Client: The target is a DUF930 domain-containing protein from an unclassified Methylobacterium.

Target sequence: MEQRCDARAGGEVSRQHPGLQADKVIAYALADPQEHGTEVVAPGAVVRSRGRWFRLSFRCRTTPDGLGIVAFEHTLGPEIRGWDMSKLYRGD

Starting nanobody, numbered sequentially along the chain: QVQLVESGGGLVQAGGSLRLSCAASGSILSTSLVGWYRQAPGKQRELVAAITSRRRTFYADSVKGRFTLSRDNAKNTVYLQMNSLKPEDTAVYYCNVPGSADYWGQGTQVTVSS

In silico complex, binder last:
Amino acid sequence: MEQRCDARAGGEVSRQHPGLQADKVIAYALADPQEHGTEVVAPGAVVRSRGRWFRLSFRCRTTPDGLGIVAFEHTLGPEIRGWDMSKLYRGD
Amino acid sequence: QVQLVESGGGLVQAGGSLRLSCAASGSILSTSLVGWYRQAPGKQRELVAAITSRRRTFYADSVKGRFTLSRDNAKNTVYLQMNSLKPEDTAVYYCNVPGSADYWGQGTQVTVSS
Repeated sequence: MEQRCDARAGGEVSRQHPGLQADKVIAYALADPQEHGTEVVAPGAVVRSRGRWFRLSFRCRTTPDGLGIVAFEHTLGPEIRGWDMSKLYRGD
Repeated sequence: QVQLVESGGGLVQAGGSLRLSCAASGSILSTSLVGWYRQAPGKQRELVAAITSRRRTFYADSVKGRFTLSRDNAKNTVYLQMNSLKPEDTAVYYCNVPGSADYWGQGTQVTVSS
């Protein structure tokens, strides 16, 4: 469930935000995601594009088996400054 | 509304130790990334250390091996243990919980005398 939601988030960011090519999403980077039934709410996610990291929040609802995505919403936030996200999340 | 309260600062001789605490109402510290920053007079605020909710840590090169972060989830508190303190560590230290509102504490003064 979480892995499918993370992959969708990366695809949606790249598709909806020209100039971004998302290659990594970390749903728990700034705050833990919350799971409620088949819904994942990630208020403190981040997304990497071309070595730059941006704040991301998303909501993702799956089918009961977790194999499909029924609804997806996201908000792209500002670029993260003052932190070295690559050092914090090396290999994630 | 989240309020962050730093404590544990003070005056200490070079080579000494202090433990700073960051406390918050509610469970925000146990579920969020927590960062410690410091700012000396006339300088920009700099990141000193950070700990994620999954206990991954980052330390600035200037403090590696001397400072240690830890969490006490039962007390909803994050600690910064500062050993082998140097005069250049003198600063106001702030804890921070990044989010849409970017929560900050009031700061605690650390003064290291030679």

Consultant: Every structure and binding outcome we discuss is a computational prediction, with no assay behind it.

Client: The first mutant is Asn96 to Ser, in the binder's CDR3, where Asn96 has no stable contact with the target. Would you keep it or drop it?

Consultant: Either way; predicted binding hardly shifts, so the parent sequence stays. Ser96 grazes the target's Trp83. Elsewhere, binder Tyr37 and Pro98 gain contacts while Leu47 and Gly99 lose them, changes that may offset one another.

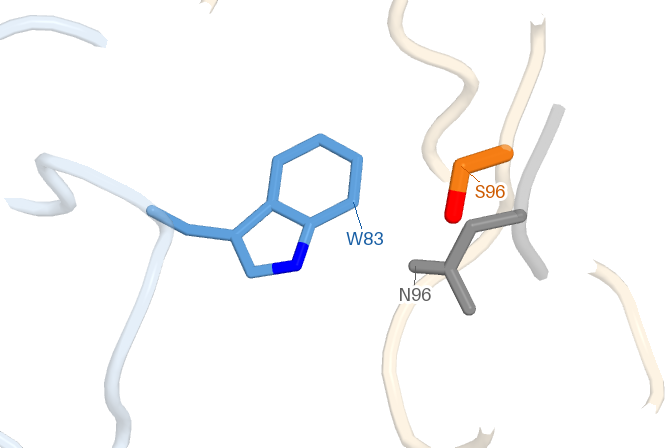
Asn96 to Ser beside the target's Trp83, with the old side chain gray, the new one orange and target residues blue. Here and below, any dashes link polar atoms that lie close in one sampled model; the discussion ignores those that don't recur across predictions.

Client: In CDR1, Leu33 rests against the target's Leu30 and Trp83 and shares a backbone hydrogen bond with Leu30. Does Leu33 to Arg outperform the parent sequence?

Consultant: No, it is predicted to underperform badly, and no reliable bound arrangement emerges. The likely problem is forcing a long, charged side chain into a hydrophobic patch. Leu33 stays.

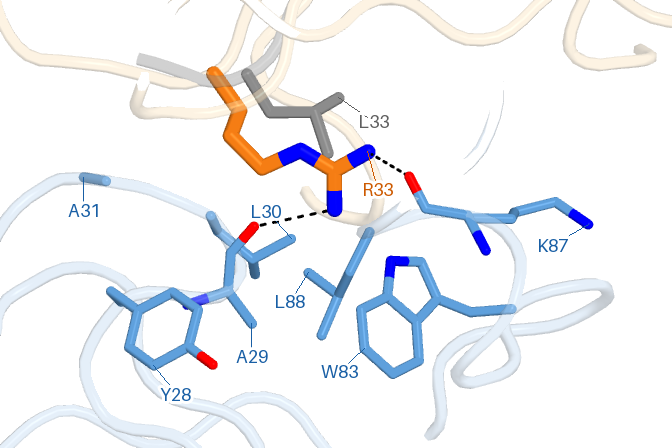
Leu33 to Arg, with target residues including Leu30, Trp83 and Leu88.

Client: Arg54, in CDR2, lies against the target's Tyr28. Is Arg54 to Gly better, worse or the same?

Consultant: About the same in predicted binding, so it isn't adopted. Gly54 has no lasting target contact, while binder Tyr37 settles against the target's Trp83. The arginine's contact appears dispensable in this sequence.

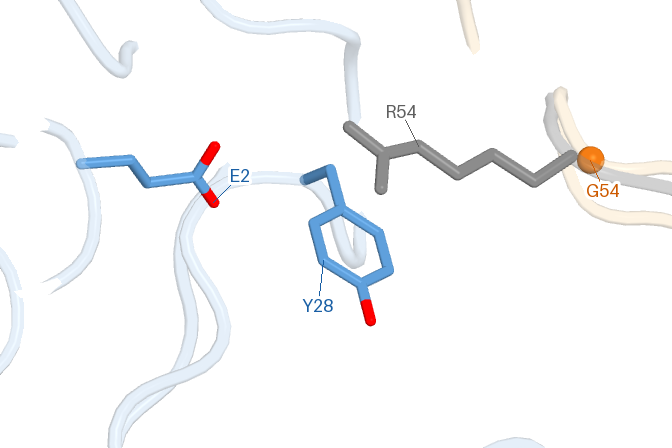
Arg54 to Gly, with the target's Glu2 and Tyr28.

Client: Pro98, in CDR3, brushes the target's Leu30, Arg55 and Trp83. Would you keep Pro98 to Asp?

Consultant: Drop it; predicted binding suffers greatly, and the binder can't be placed with confidence. Although the target's Arg55 offers an opposite charge, a carboxylate probably sits poorly beside Leu30 and Trp83. Losing proline's rigidity may also unsettle the loop.

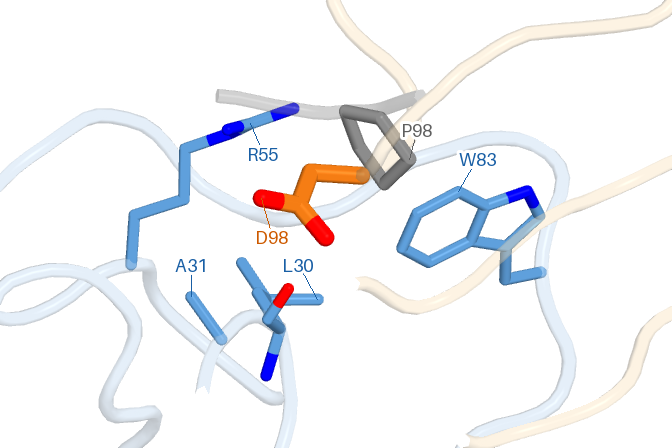
Pro98 to Asp, overlaid on the parent's pose, with the target's Leu30, Ala31, Arg55 and Trp83.

Client: Ser30, in CDR1, only skims the target's Asp32. Does Ser30 to Pro beat the parent sequence?

Consultant: No, they are predicted to perform alike, and Ser30 stays. Proline makes the same faint contact, suggesting a peripheral position that tolerates a stiffer backbone without benefiting from it.

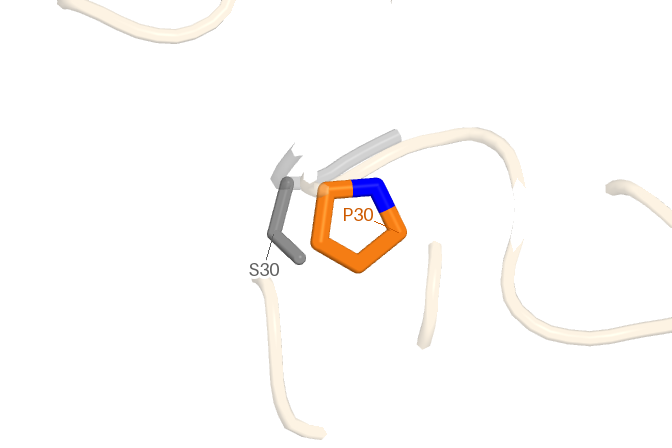
Ser30 to Pro, with no target residue near enough to be drawn.

Client: Arg56, in CDR2, forms a salt bridge with the target's Asp92. Is Arg56 to Asp better, worse or the same?

Consultant: Much the same, by prediction, so the parent sequence stands. The salt bridge disappears and Asp56 just grazes the target's Leu88. Since even charge reversal is tolerated, that ion pair seems to contribute little here.

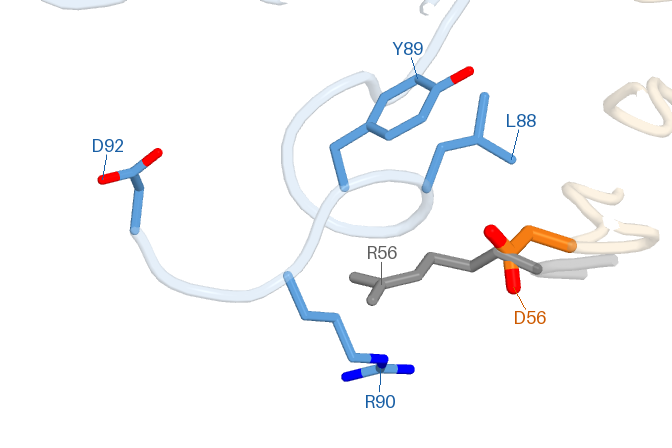
Arg56 to Asp, with the target's Leu88, Tyr89, Arg90 and Asp92.

Client: The backbone of Gly99, in CDR3, hydrogen bonds to the target's Arg55. Keep or drop Gly99 to Asn?

Consultant: Either way; modelled binding barely moves, and Gly99 remains. Asn99 exchanges that bond for light contact with the target's Leu30, Ala31, Pro43 and Arg55, apparently an even trade.

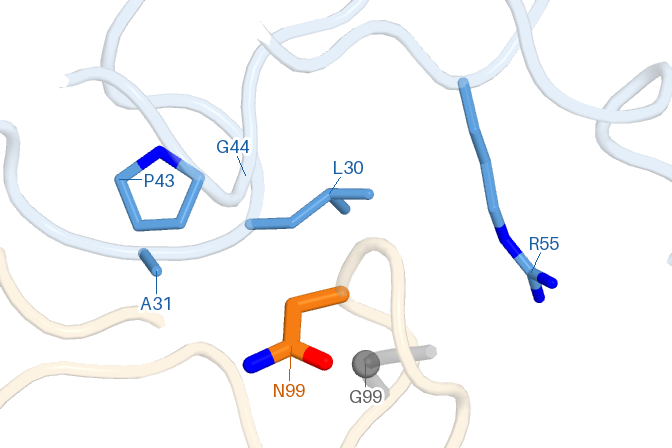
Gly99 to Asn, with target residues including Leu30, Ala31, Pro43 and Arg55.

Client: Phe58, in CDR2, leans on Lys87 and Leu88 in a target helix. Does Phe58 to Leu outperform the parent sequence?

Consultant: Yes, it is predicted to outperform, and it becomes the new parent sequence. Leu58 makes only light contact with the target's Asp84, Lys87 and Leu88, so the contacts alone don't explain the gain. Perhaps a smaller, more flexible hydrophobic side chain fits beside the helix more easily than a ring.

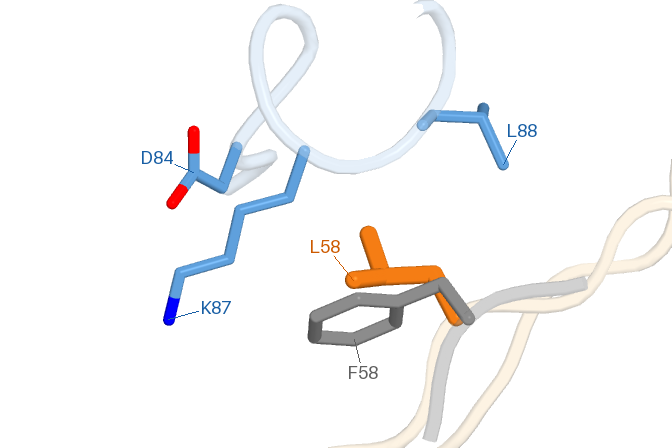
Phe58 to Leu, with the target's Asp84, Lys87 and Leu88.

Client: With Leu58 in place, binder Arg54 still lies against the target's Tyr28. Is Arg54 to Tyr better, worse or the same?

Consultant: Worse in predicted binding, so Arg54 stays. Tyr54 also meets Tyr28, and binder Pro98 moves closer to the target's Trp83. The ring finds no additional partner in this model, but these contacts don't account for the decline.

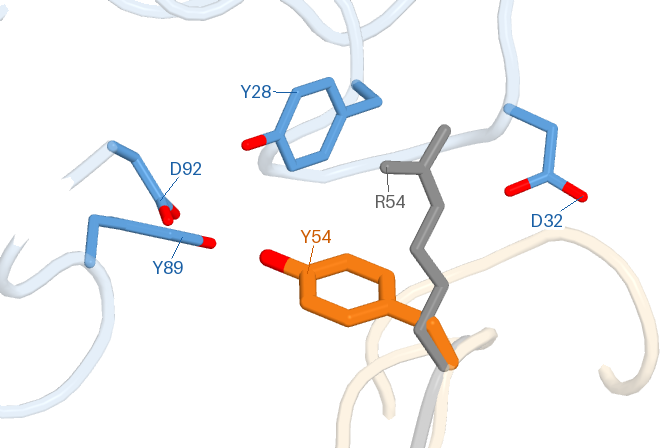
Arg54 to Tyr, with the target's Tyr28, Asp32, Tyr89 and Asp92.

Client: Asp102, in CDR3, makes a salt bridge with the target's Arg55. Would you keep Asp102 to Ser?

Consultant: Drop it; binding is expected to suffer. Ser102 has no persistent target contact, and hydrogen bonds vanish between binder Gly99 and target Arg55 and between binder Tyr37 and target Trp83. The negative charge probably helps hold CDR3 against Arg55, which a short, neutral serine can't do.

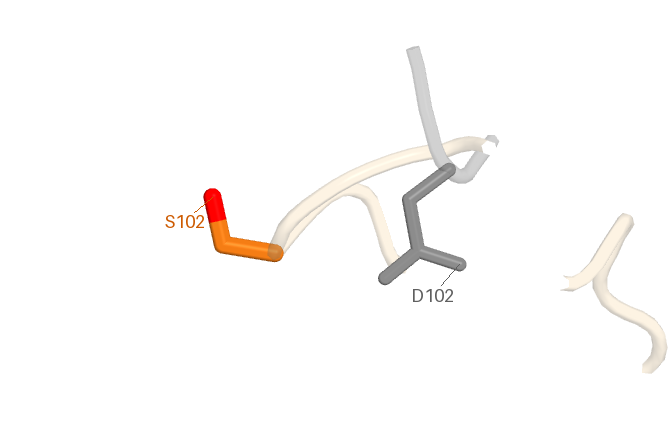
Asp102 to Ser, with the earlier binder overlaid on the new pose and no target residue near enough to be drawn.

Client: Back to binder Arg54 and its contact with the target's Tyr28. Does Arg54 to Val outperform the parent sequence?

Consultant: No, it falls far behind in predicted binding and is discarded. Val54 still touches Tyr28. Binder Leu58 and Pro98 gain packing, while Tyr37 loses its hydrogen bond to the target's Trp83. Glycine was tolerated earlier, so lost charge alone is an unlikely explanation. Valine's branching close to the backbone may suit this loop poorly.

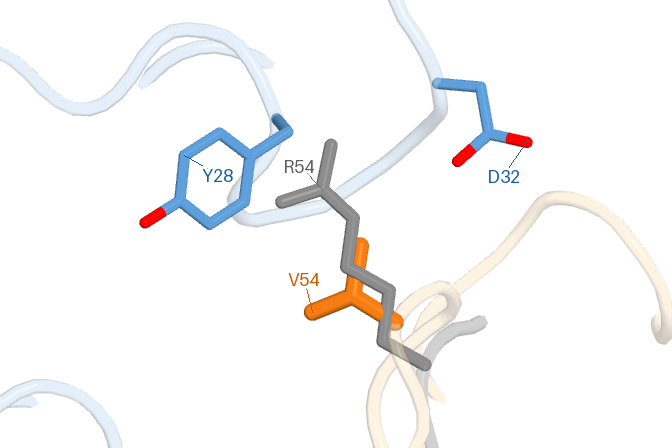
Arg54 to Val, with the target's Tyr28 and Asp32.

Client: Ser32, in CDR1, lightly touches the target's Leu30 and Ala31. Is Ser32 to His better, worse or the same?

Consultant: Better, according to the predictions, so His32 joins Leu58 in the parent sequence. The histidine sits against the target's Ala31. Its flat ring likely covers that small nonpolar residue more fully than serine can.

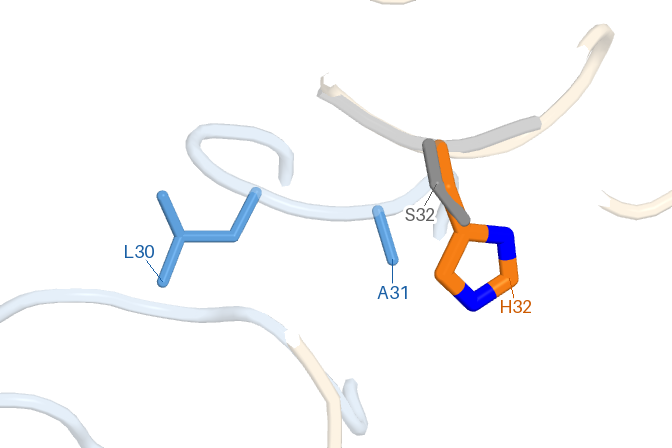
Ser32 to His, with the target's Leu30 and Ala31.

Client: Binder Arg56 now hydrogen bonds to the backbone of the target's Leu88, lies along Tyr89 and pairs with Asp92. Keep or drop Arg56 to Leu?

Consultant: Drop it; predicted binding weakens. Leu56 only brushes the target's Leu88 and Tyr89, and binder Leu58 shifts its contact from Asp84 to Lys87 on the target. Aspartate was tolerated when arginine offered just the salt bridge. In this parent sequence arginine does more, so replacing it plausibly costs more.

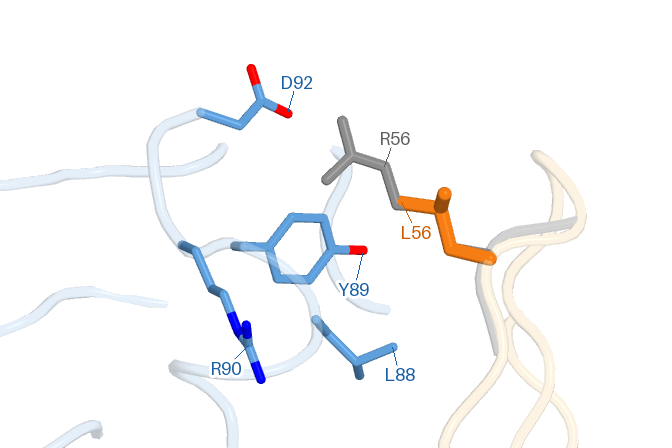
Arg56 to Leu, with the target's Leu88, Tyr89, Arg90 and Asp92.

Client: Binder Leu58 currently rests on the target's Asp84. Does Leu58 to His outperform the parent sequence?

Consultant: No, it is computed to underperform by a wide margin, so Leu58 stays. His58 contacts the target's Trp83, Asp84 and Leu88, and binder Thr52 and Arg56 gain packing, but the hydrogen bond from binder Tyr37 to Trp83 goes. A polar ring may be uncomfortable between Trp83 and Leu88, even though it touches more of the target.

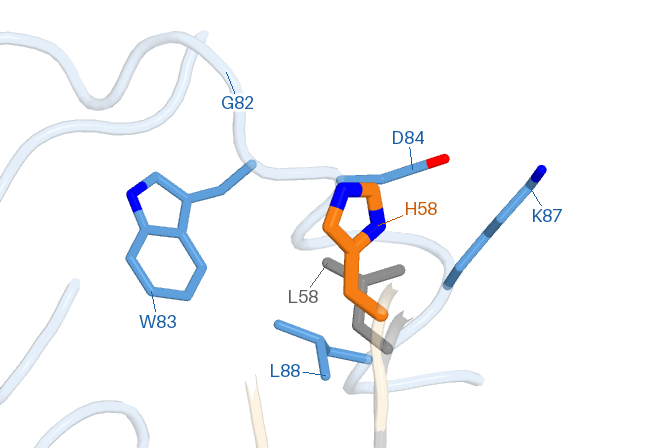
Leu58 to His, with target residues including Trp83, Asp84 and Leu88.

Client: What about Arg56 to Phe, replacing the arginine that engages the target's Leu88, Tyr89 and Asp92? Better, worse or the same?

Consultant: Worse, by prediction, and it isn't carried forward. Phe56 merely skims the target's Leu88, Tyr89 and Arg90. Binder Leu58 gains contact with that helix while Thr52 loses it. Like leucine, phenylalanine has no polar tip, which probably matters beside a backbone oxygen and a carboxylate.

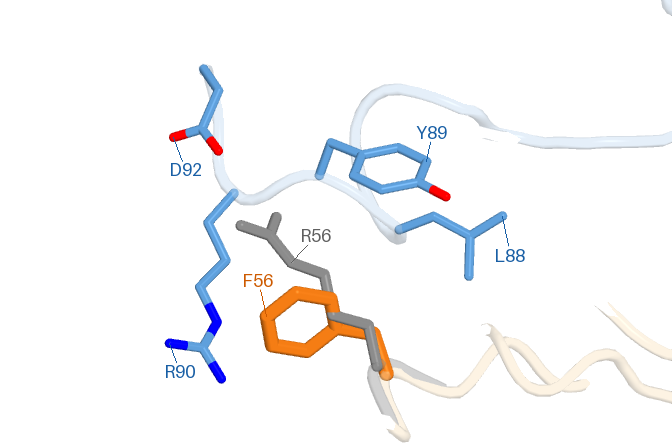
Arg56 to Phe, with the target's Leu88, Tyr89, Arg90 and Asp92.

Client: Arg56 to Tyr replaces the same arginine, with the same three target partners. Would you keep it?

Consultant: Drop it; modelled binding suffers. Tyr56 and binder Thr52 both settle against the target's Tyr89, but the hydroxyl restores neither the backbone hydrogen bond nor the salt bridge. Packing alone seems insufficient to replace arginine in this parent sequence.

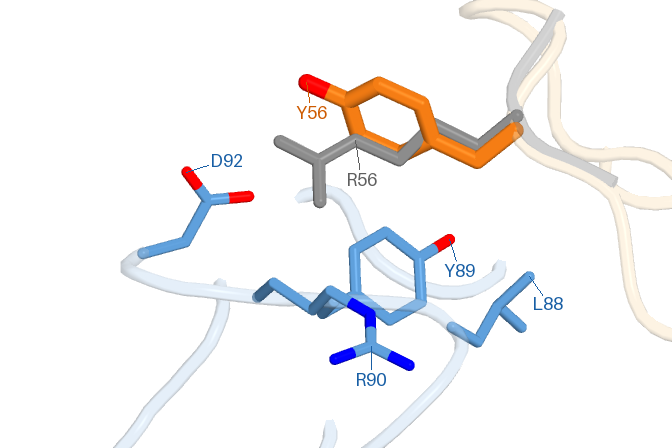
Arg56 to Tyr, with the target's Leu88, Tyr89, Arg90 and Asp92.

Client: Binder Arg54 still contacts the target's Tyr28. Does Arg54 to Tyr outperform the parent sequence that carries both His32 and Leu58?

Consultant: Yes, it is predicted to outperform, and it is kept. Tyr54 now nestles against the target's Tyr28, Leu88 and Arg90 and hydrogen bonds to the Leu88 backbone. Binder Arg56 gives up its own bond to that backbone, Thr52 loses contact with Leu88, and Tyr37 loses its bond to the target's Trp83. Meanwhile, binder Leu58 closes on the target's Lys87 and Leu88.

The earlier Tyr54 mutant differs only in lacking His32. I infer that His32 subtly changes how the binder sits, letting both the tyrosine's ring and its hydroxyl find partners.

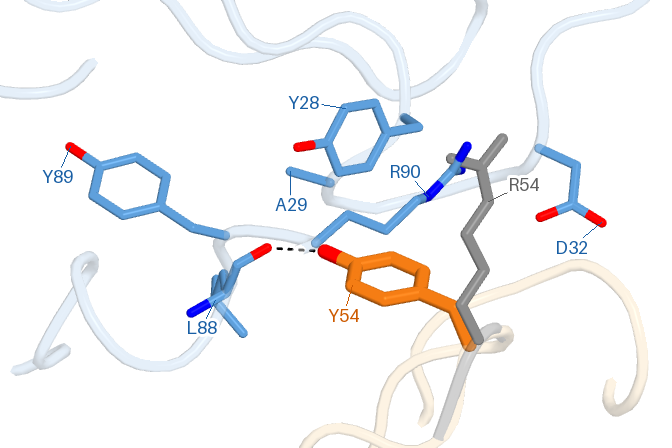
Arg54 to Tyr, with target residues including Tyr28, Leu88 and Arg90.

Client: Which design is best overall?

Consultant: The one combining Phe58 to Leu, Ser32 to His and Arg54 to Tyr. It is predicted to bind far better than the starting nanobody, with a confidently modelled interface.

Final sequence: QVQLVESGGGLVQAGGSLRLSCAASGSILSTHLVGWYRQAPGKQRELVAAITSYRRTLYADSVKGRFTLSRDNAKNTVYLQMNSLKPEDTAVYYCNVPGSADYWGQGTQVTVSS

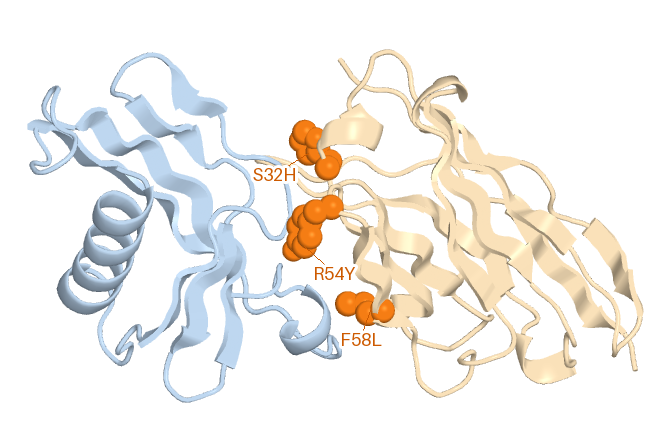
The final complex, with the target pale blue, the binder pale orange and the side chains that differ from the start as orange spheres.

Client: What does this target want from a binder?

Consultant: The predictions favor nonpolar cover for the target's Leu30 and Trp83, supplied by binder Leu33, Pro98 and framework Leu47. Alongside, binder Thr31 and Leu33 make backbone hydrogen bonds to the target's Asp32 and Leu30, binder Ser53 also bonds to Asp32, and the ring of His32 covers the target's Ala31.

By the target's Lys87 and Leu88, they favor a medium-sized aliphatic residue at binder position 58. Tyrosine at 54 links the target's Tyr28, Leu88 and Arg90, but is favored only with His32 present. Position 56 does well with arginine, which finally bonds to the backbone of the target's Tyr89, and 102 with an acidic partner for the target's Arg55.

They disfavor the charges tried at binder positions 33 and 98, valine at 54, histidine at 58, serine at 102, and hydrophobic or aromatic replacements at 56. The substitutions at 30, 96 and 99 make little predicted difference.